A lysine on a loop of HisH, the glutamine-hydrolysing subunit of imidazole glycerol phosphate synthase, sets a positive charge beside a patch of valines and other uncharged side chains. This surface is the target of a 78-residue minibinder. All structures and outcomes described here are computed, and none has been confirmed by experiment.

Target sequence: MRVGICDYGVGNLRSVERALRACGADPVISDDPERLAGCDGVVLPGVGAFAVAAGALRERGMDAMIREMVARGRPLLGVCLGFQLLFDESDEGEGGAGLALLPGQVRRIDPSRGKVPQIGWNRLAMTRSSTLLDGVADGEYMYFVHAYAVTPGQRTDVVATTDYGGELVAVVEHDNVHGAQFHPEKSGSAGLRVYANFAARCAAAVRA

Starting binder: MDEEAERLWMELMIVAEDEEDMEAYFRSLSEEQLKKLLDYVEADPDGKHIQVPNAKFSLEFIRKVLKKVMEEKFIKEN

The two are predicted to dock like this:
Amino acid sequence: MRVGICDYGVGNLRSVERALRACGADPVISDDPERLAGCDGVVLPGVGAFAVAAGALRERGMDAMIREMVARGRPLLGVCLGFQLLFDESDEGEGGAGLALLPGQVRRIDPSRGKVPQIGWNRLAMTRSSTLLDGVADGEYMYFVHAYAVTPGQRTDVVATTDYGGELVAVVEHDNVHGAQFHPEKSGSAGLRVYANFAARCAAAVRA
Amino acid sequence: MDEEAERLWMELMIVAEDEEDMEAYFRSLSEEQLKKLLDYVEADPDGKHIQVPNAKFSLEFIRKVLKKVMEEKFIKEN
Repeated sequence: MRVGICDYGVGNLRSVERALRACGADPVISDDPERLAGCDGVVLPGVGAFAVAAGALRERGMDAMIREMVARGRPLLGVCLGFQLLFDESDEGEGGAGLALLPGQVRRIDPSRGKVPQIGWNRLAMTRSSTLLDGVADGEYMYFVHAYAVTPGQRTDVVATTDYGGELVAVVEHDNVHGAQFHPEKSGSAGLRVYANFAARCAAAVRA
Repeated sequence: MDEEAERLWMELMIVAEDEEDMEAYFRSLSEEQLKKLLDYVEADPDGKHIQVPNAKFSLEFIRKVLKKVMEEKFIKEN
């Protein structure tokens, strides 16, 4: 299965590519929305400022491509900043609109919870079963790097949380839209399993 | 607090697996970005606010590499 990786001017794409290839997928890094639209599913990665990233997606036509692929039933996985971009908006910096694929807002982590940003290994607490986390144990450690977190508008979208001086949303899944606040490509064998599950979802969606 | 410096720090924590990766990351940044990152790291001399979760790198080591790259970059521009 071919899994697209959105290149809209962000770093860390090669680590995601290596992780997907290790899982037996055929990763395609591209800045061309037509090439990505030909893939069986798409990963939206990202680091950096929310509003800059959202603008870069729009300028390249990737926002429209992502919406079209989701409407056709192709799986989408947003990772870290890409996870946050799935939601309605963020107040980071000047603020900005996301893709609005899932209801919710992105807000800075309250410093009363702990050091901000959260940087390090933290445990998942499963809230319901999901295809993305199949074979990932409750309590598994993942690598988090973020200063902003999601307040979901629909709690049923939440699949896993992490405890960082209180609950933070870690994983969402609604139909073919998936998101992880952590970096699965940096999270060891459990993180690779997340990418393997996503790739399997892409293969299944093509056959359906 | 400088949000750009914080984002650069977070990006470092994602991309750097070793010293070579760290140097390459710093060299990719503009002089202005390097100065902001240095200010960010120097504002927390005891490491009370900045997280360095990887046992491979101490905050002191990261400062040393950052200052090394800035010195080399400044010399080449003169």

The lysine is the target's K186, and it forms a salt bridge with the binder's E17. Just before E17, the binder's first helix lays M10, M13 and I14 across target residues that include V47, P117, I119 and V145, while its E6 and R7 pair with the target's R108 and E92. A later binder loop adds contacts through K48, Q51 and P53. Each step alters the parent, meaning the best design so far.

The first step combines E11→F and I14→W, and the variant is predicted to be a worse binder than the parent. In the parent, both helix residues touch the target's V47, and I14 also sits among its N12, V145 and H183. The variant cannot be placed reliably on the target. Two aromatic rings may be too bulky here, though neither change is tested alone, and both are dropped.

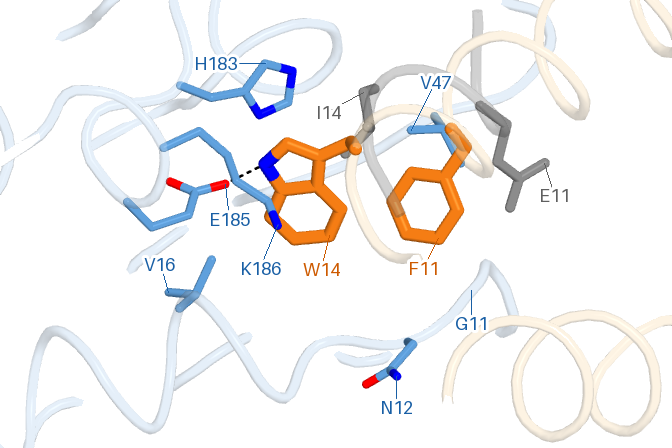
I14→W and E11→F near the target's N12, V47 and H183, with old side chains gray, new ones orange and target residues blue. Each close-up shows one of several predicted models, with close polar atoms joined by dashes; the text counts only contacts that most of the models share.

Next come W9→L and I14→L, which together are detrimental to predicted binding. The parent's W9 only grazes the target's I119, whereas I14 is well surrounded. Again no dependable binding arrangement emerges. Leucine matches isoleucine in size but branches farther from the backbone, so shape may matter at position 14, although losing the ring at 9 could also be responsible. The parent stays.

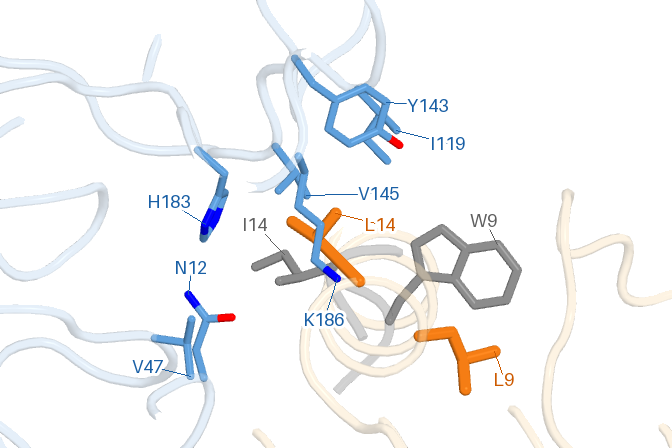
I14→L and W9→L with the target's V47, I119, V145 and H183.

With M10→V and G47→Y, the modelled binder ends up binding worse. M10 reaches from the first helix to the target's P117, V145, H146 and A147, while the shorter valine misses H146 and A147. The loop tyrosine rests against the target's K115, which glycine hardly met. Among other shifts, the binder's R7 loses its salt bridge. Lost reach at position 10 is a plausible cause, and neither change is kept.

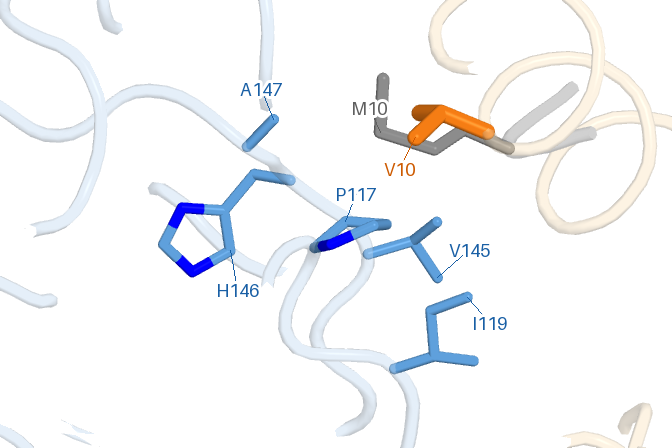
M10→V beside the target's P117, V145, H146 and A147.

The model suggests that I14→V with F61→L leaves affinity higher than before. Valine retains isoleucine's contacts with the target's N12, V47, V145 and H183, and the backbone hydrogen bond to K186 survives. Position 61, in the binder's fourth helix, has no lasting target contact before or after. A compact, beta-branched residue may suit position 14, but the contacts do not explain the gain or assign it to either change. Both are carried forward.

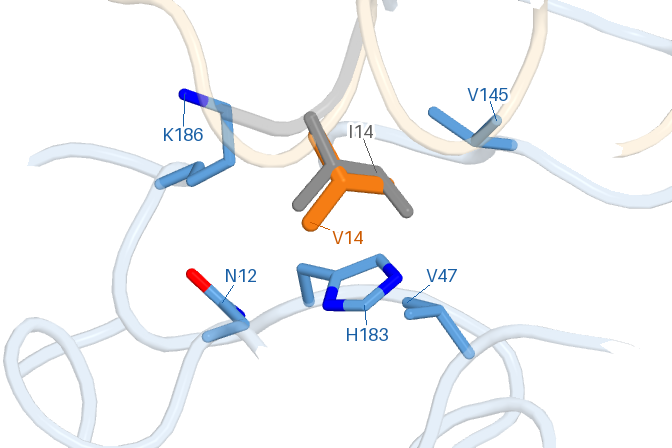
I14→V among the target's N12, V47, V145, H183 and K186.

The E6→L variant is expected to bind less well than this new parent. Leucine still lies against the target's P117 but cannot form glutamate's salt bridge with R108. The binder's E3 takes up that arginine instead, apparently without making good the loss. E6 stays.

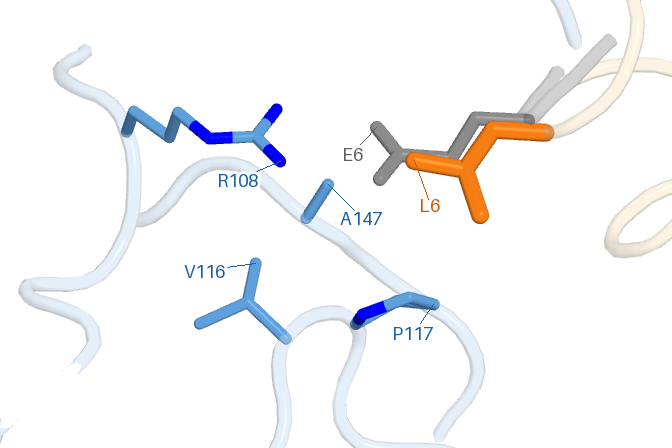
E6→L next to the target's R108 and P117.

For predicted binding, R7→V with K48→T is neutral. Valine keeps the helix in contact with the target's G48 and A49 but gives up the salt bridge to E92. In the loop, threonine only brushes the target's K115, where lysine had a backbone hydrogen bond. These links may be dispensable, or offset by a new hydrogen bond from the binder's E3 to the backbone of the target's G93. The parent is retained.

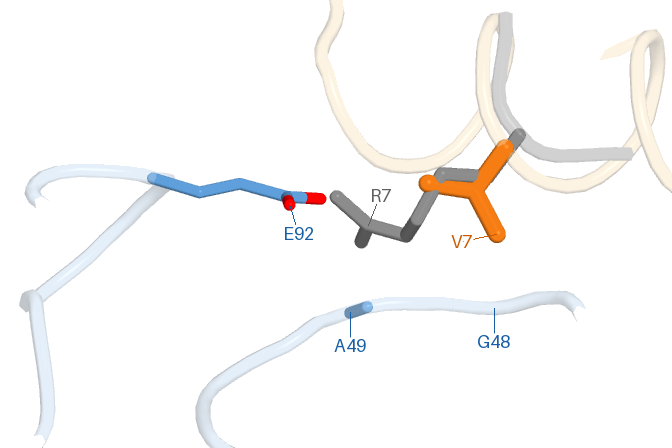
R7→V with the target's G48, A49 and E92.

As for E17→L, the binder ends up with weaker computed binding. The loop glutamate pairs with the target's K186, whereas leucine makes only glancing contact with it. A hydrocarbon offers nothing to the lysine's charged tip, so the lost salt bridge is the likely cause. The change is dropped.

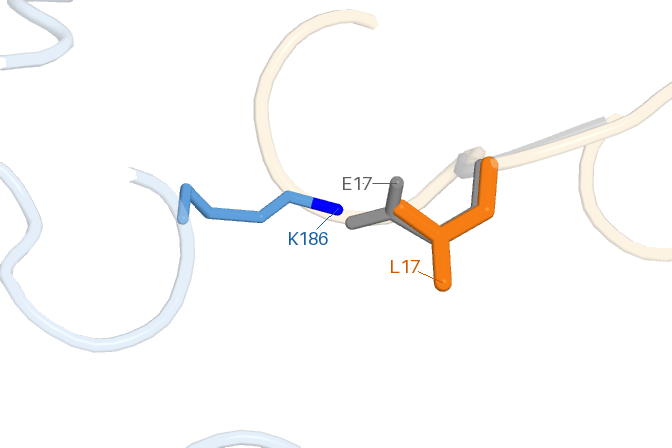
E17→L beside the target's K186.

The model suggests that E6→K leaves affinity far lower than before. Glutamate pairs with the target's R108 and leans on P117; with lysine, the binder has no trustworthy placement. Removing the negative charge was already costly, and reversing it probably adds repulsion from the arginine. E6 again stays.

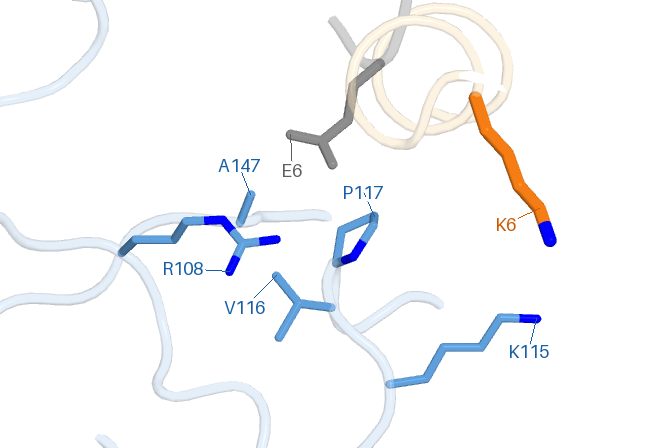
E6→K near the target's R108, K115 and P117.

The E31→K variant is predicted to be a better binder than the parent. This position lies in the binder's third helix, where neither side chain makes steady contact with the target. The interface contacts offer no explanation, though overall charge or the binder's own fold could be involved. K31 joins the parent.

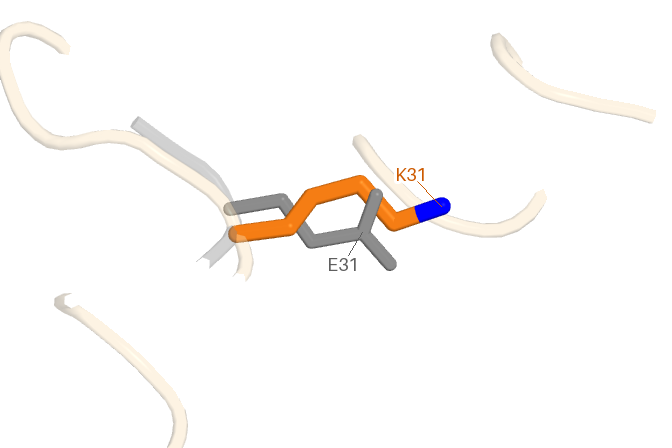
E31→K, with no target residue near enough to be drawn.

Pairing M10→V with K48→E is detrimental to modelled binding. Valine once more falls short of the target's H146 and A147. Glutamate at 48 preserves the backbone hydrogen bond to the target's K115, although the binder's Q51 loses its bond to the P117 backbone. Both variants carrying V10 fare worse, which points to methionine's length without isolating it. The parent stands.

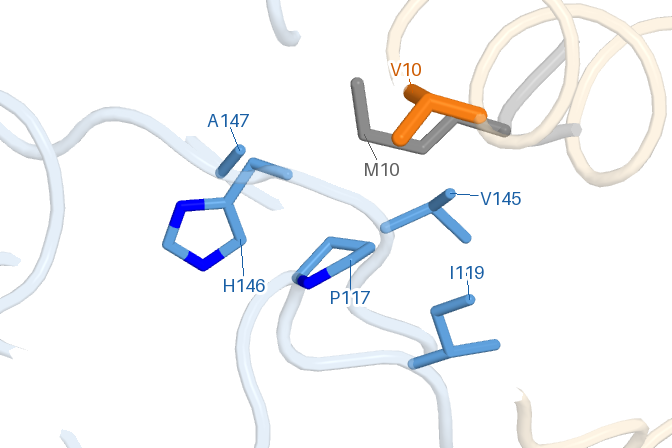
M10→V against the target's P117, I119, V145, H146 and A147.

With W9→F and E17→D, the binder is predicted to end up binding better. Phenylalanine settles against the target's I119, which tryptophan only skimmed, and aspartate holds the salt bridge to K186 on a shorter side chain. The binder's Q51 trades contact with I119 for a hydrogen bond to the target's Y164. A better-fitting ring, a less flexible acid or both could account for the gain, and both changes are kept.

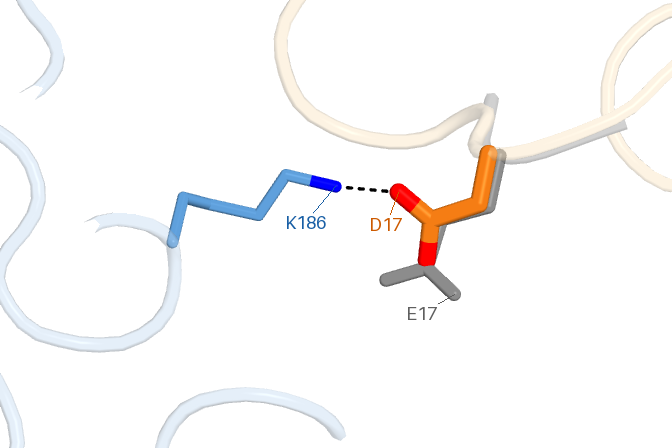
E17→D beside the target's K186.

The calculation suggests that A16→Q with K48→E lowers affinity. These loop positions lose, respectively, a faint contact with the target's K186 and the backbone hydrogen bond to its K115. The binder's D21 gains a salt bridge to the target's R18, but its E3, V14 and Q51 part from the target's Y148, V47 and K115. Such scattered differences suggest a shift to a less favorable seating. Neither change is kept.

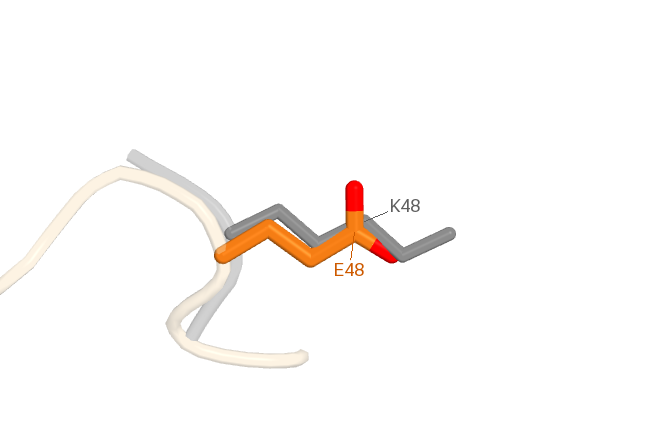
K48→E, with the old binder laid onto the new pose and no target residue close enough to draw.

The variant with M13→Y and A43→S is predicted to be a far worse binder than the parent. M13 lies against the target's I119 and V145 and has a backbone hydrogen bond to Y143, while A43, in the third helix, has no regular target partner. No reliable complex is obtained. A rigid ring may not fit where methionine can bend, though the serine could contribute too. Both changes are dropped.

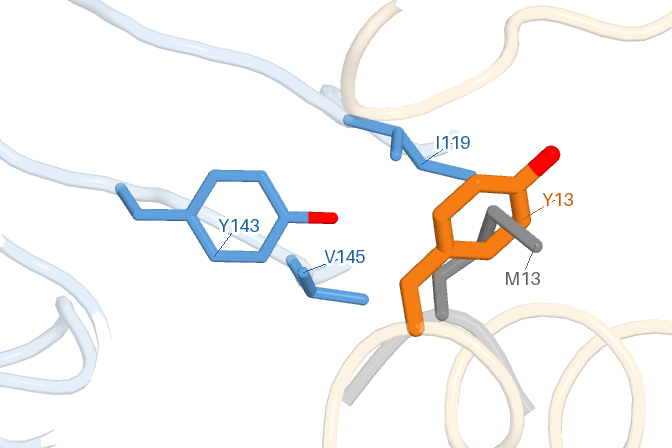
M13→Y near the target's I119, Y143 and V145, with the variant laid onto the earlier design's pose.

For computed binding, A55→P with M70→L is beneficial. Neither loop position 55 nor position 70 in the fourth helix engages the target steadily, before or after, so contacts leave the result unexplained. Proline might stiffen the binder loop that carries Q51 and P53, but its effect cannot be separated from the leucine's. Both enter the parent.

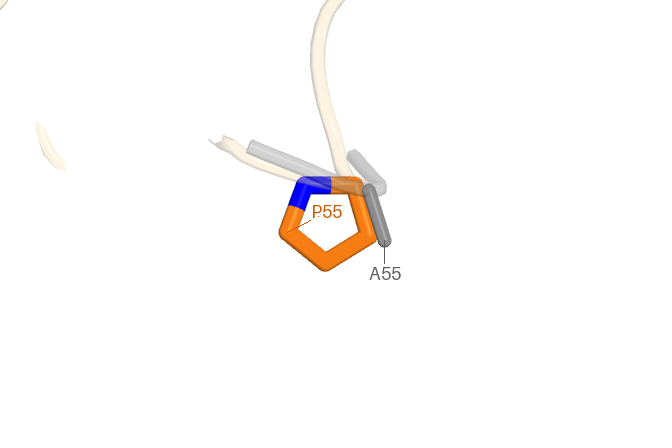
A55→P, with no target residue within drawing range.

As for E19→D with I50→N, the modelled binder ends up binding far worse. Neither position, one in the second helix and one in the loop, holds a steady target contact in either form. The binder's E3 moves away from the like charge of the target's E92, which hardly explains the decline. Perhaps isoleucine supports the loop from within, as a polar asparagine could not. The parent is retained.

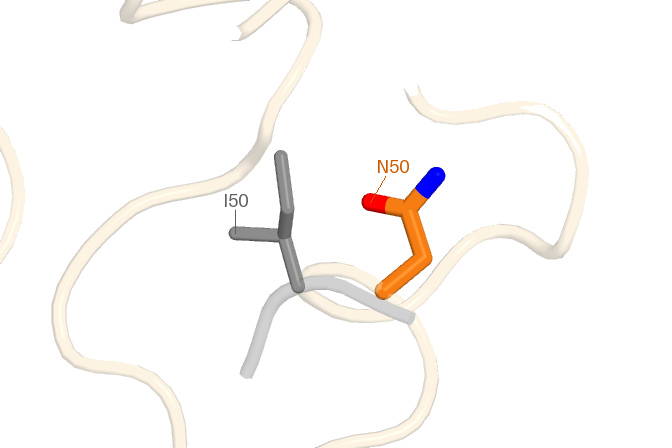
I50→N, with the old binder laid onto the new pose and no target residue near enough to show.

The best design carries W9→F, I14→V, E17→D, E31→K, A55→P, F61→L and M70→L. It is predicted to bind far better than the starting binder, and its interface is modelled with confidence.

Final binder: MDEEAERLFMELMVVADDEEDMEAYFRSLSKEQLKKLLDYVEADPDGKHIQVPNPKFSLELIRKVLKKVLEEKFIKEN

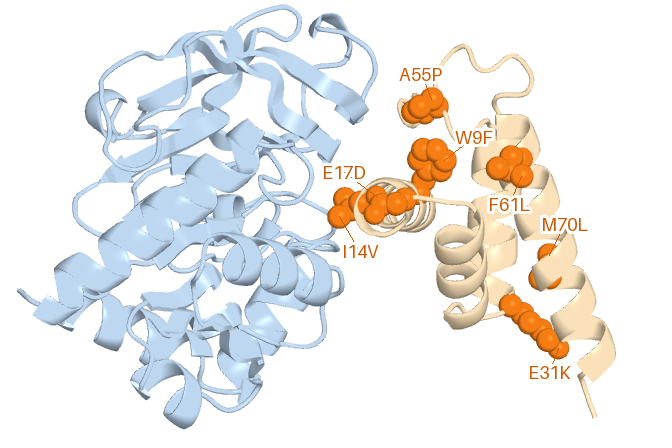
The whole final complex, with the target pale blue, the binder pale orange and side chains that differ from the start as orange spheres.

The predictions favor a helix with a closely fitted hydrophobic face and an acid toward each end: E6 for the target's R108, and D17 or E17 for its K186. Between them, they favor phenylalanine at 9 against the target's I119, long, flexible methionines at 10 and 13 around its V145, and a compact valine at 14 near its V47 and H183. The binder's K48, Q51 and P53 complete the interface along the target's K115 to G120, while the R7 salt bridge appears negotiable.

The clearest things to avoid are removing either acid and placing a positive charge at 6. Evidence from paired changes also argues against shortening M10, putting large rings at 11, 13 or 14, and making I50 polar. Positions away from the interface deserve attention too, since predicted binding can rise or fall with residues that make no steady contact with the target.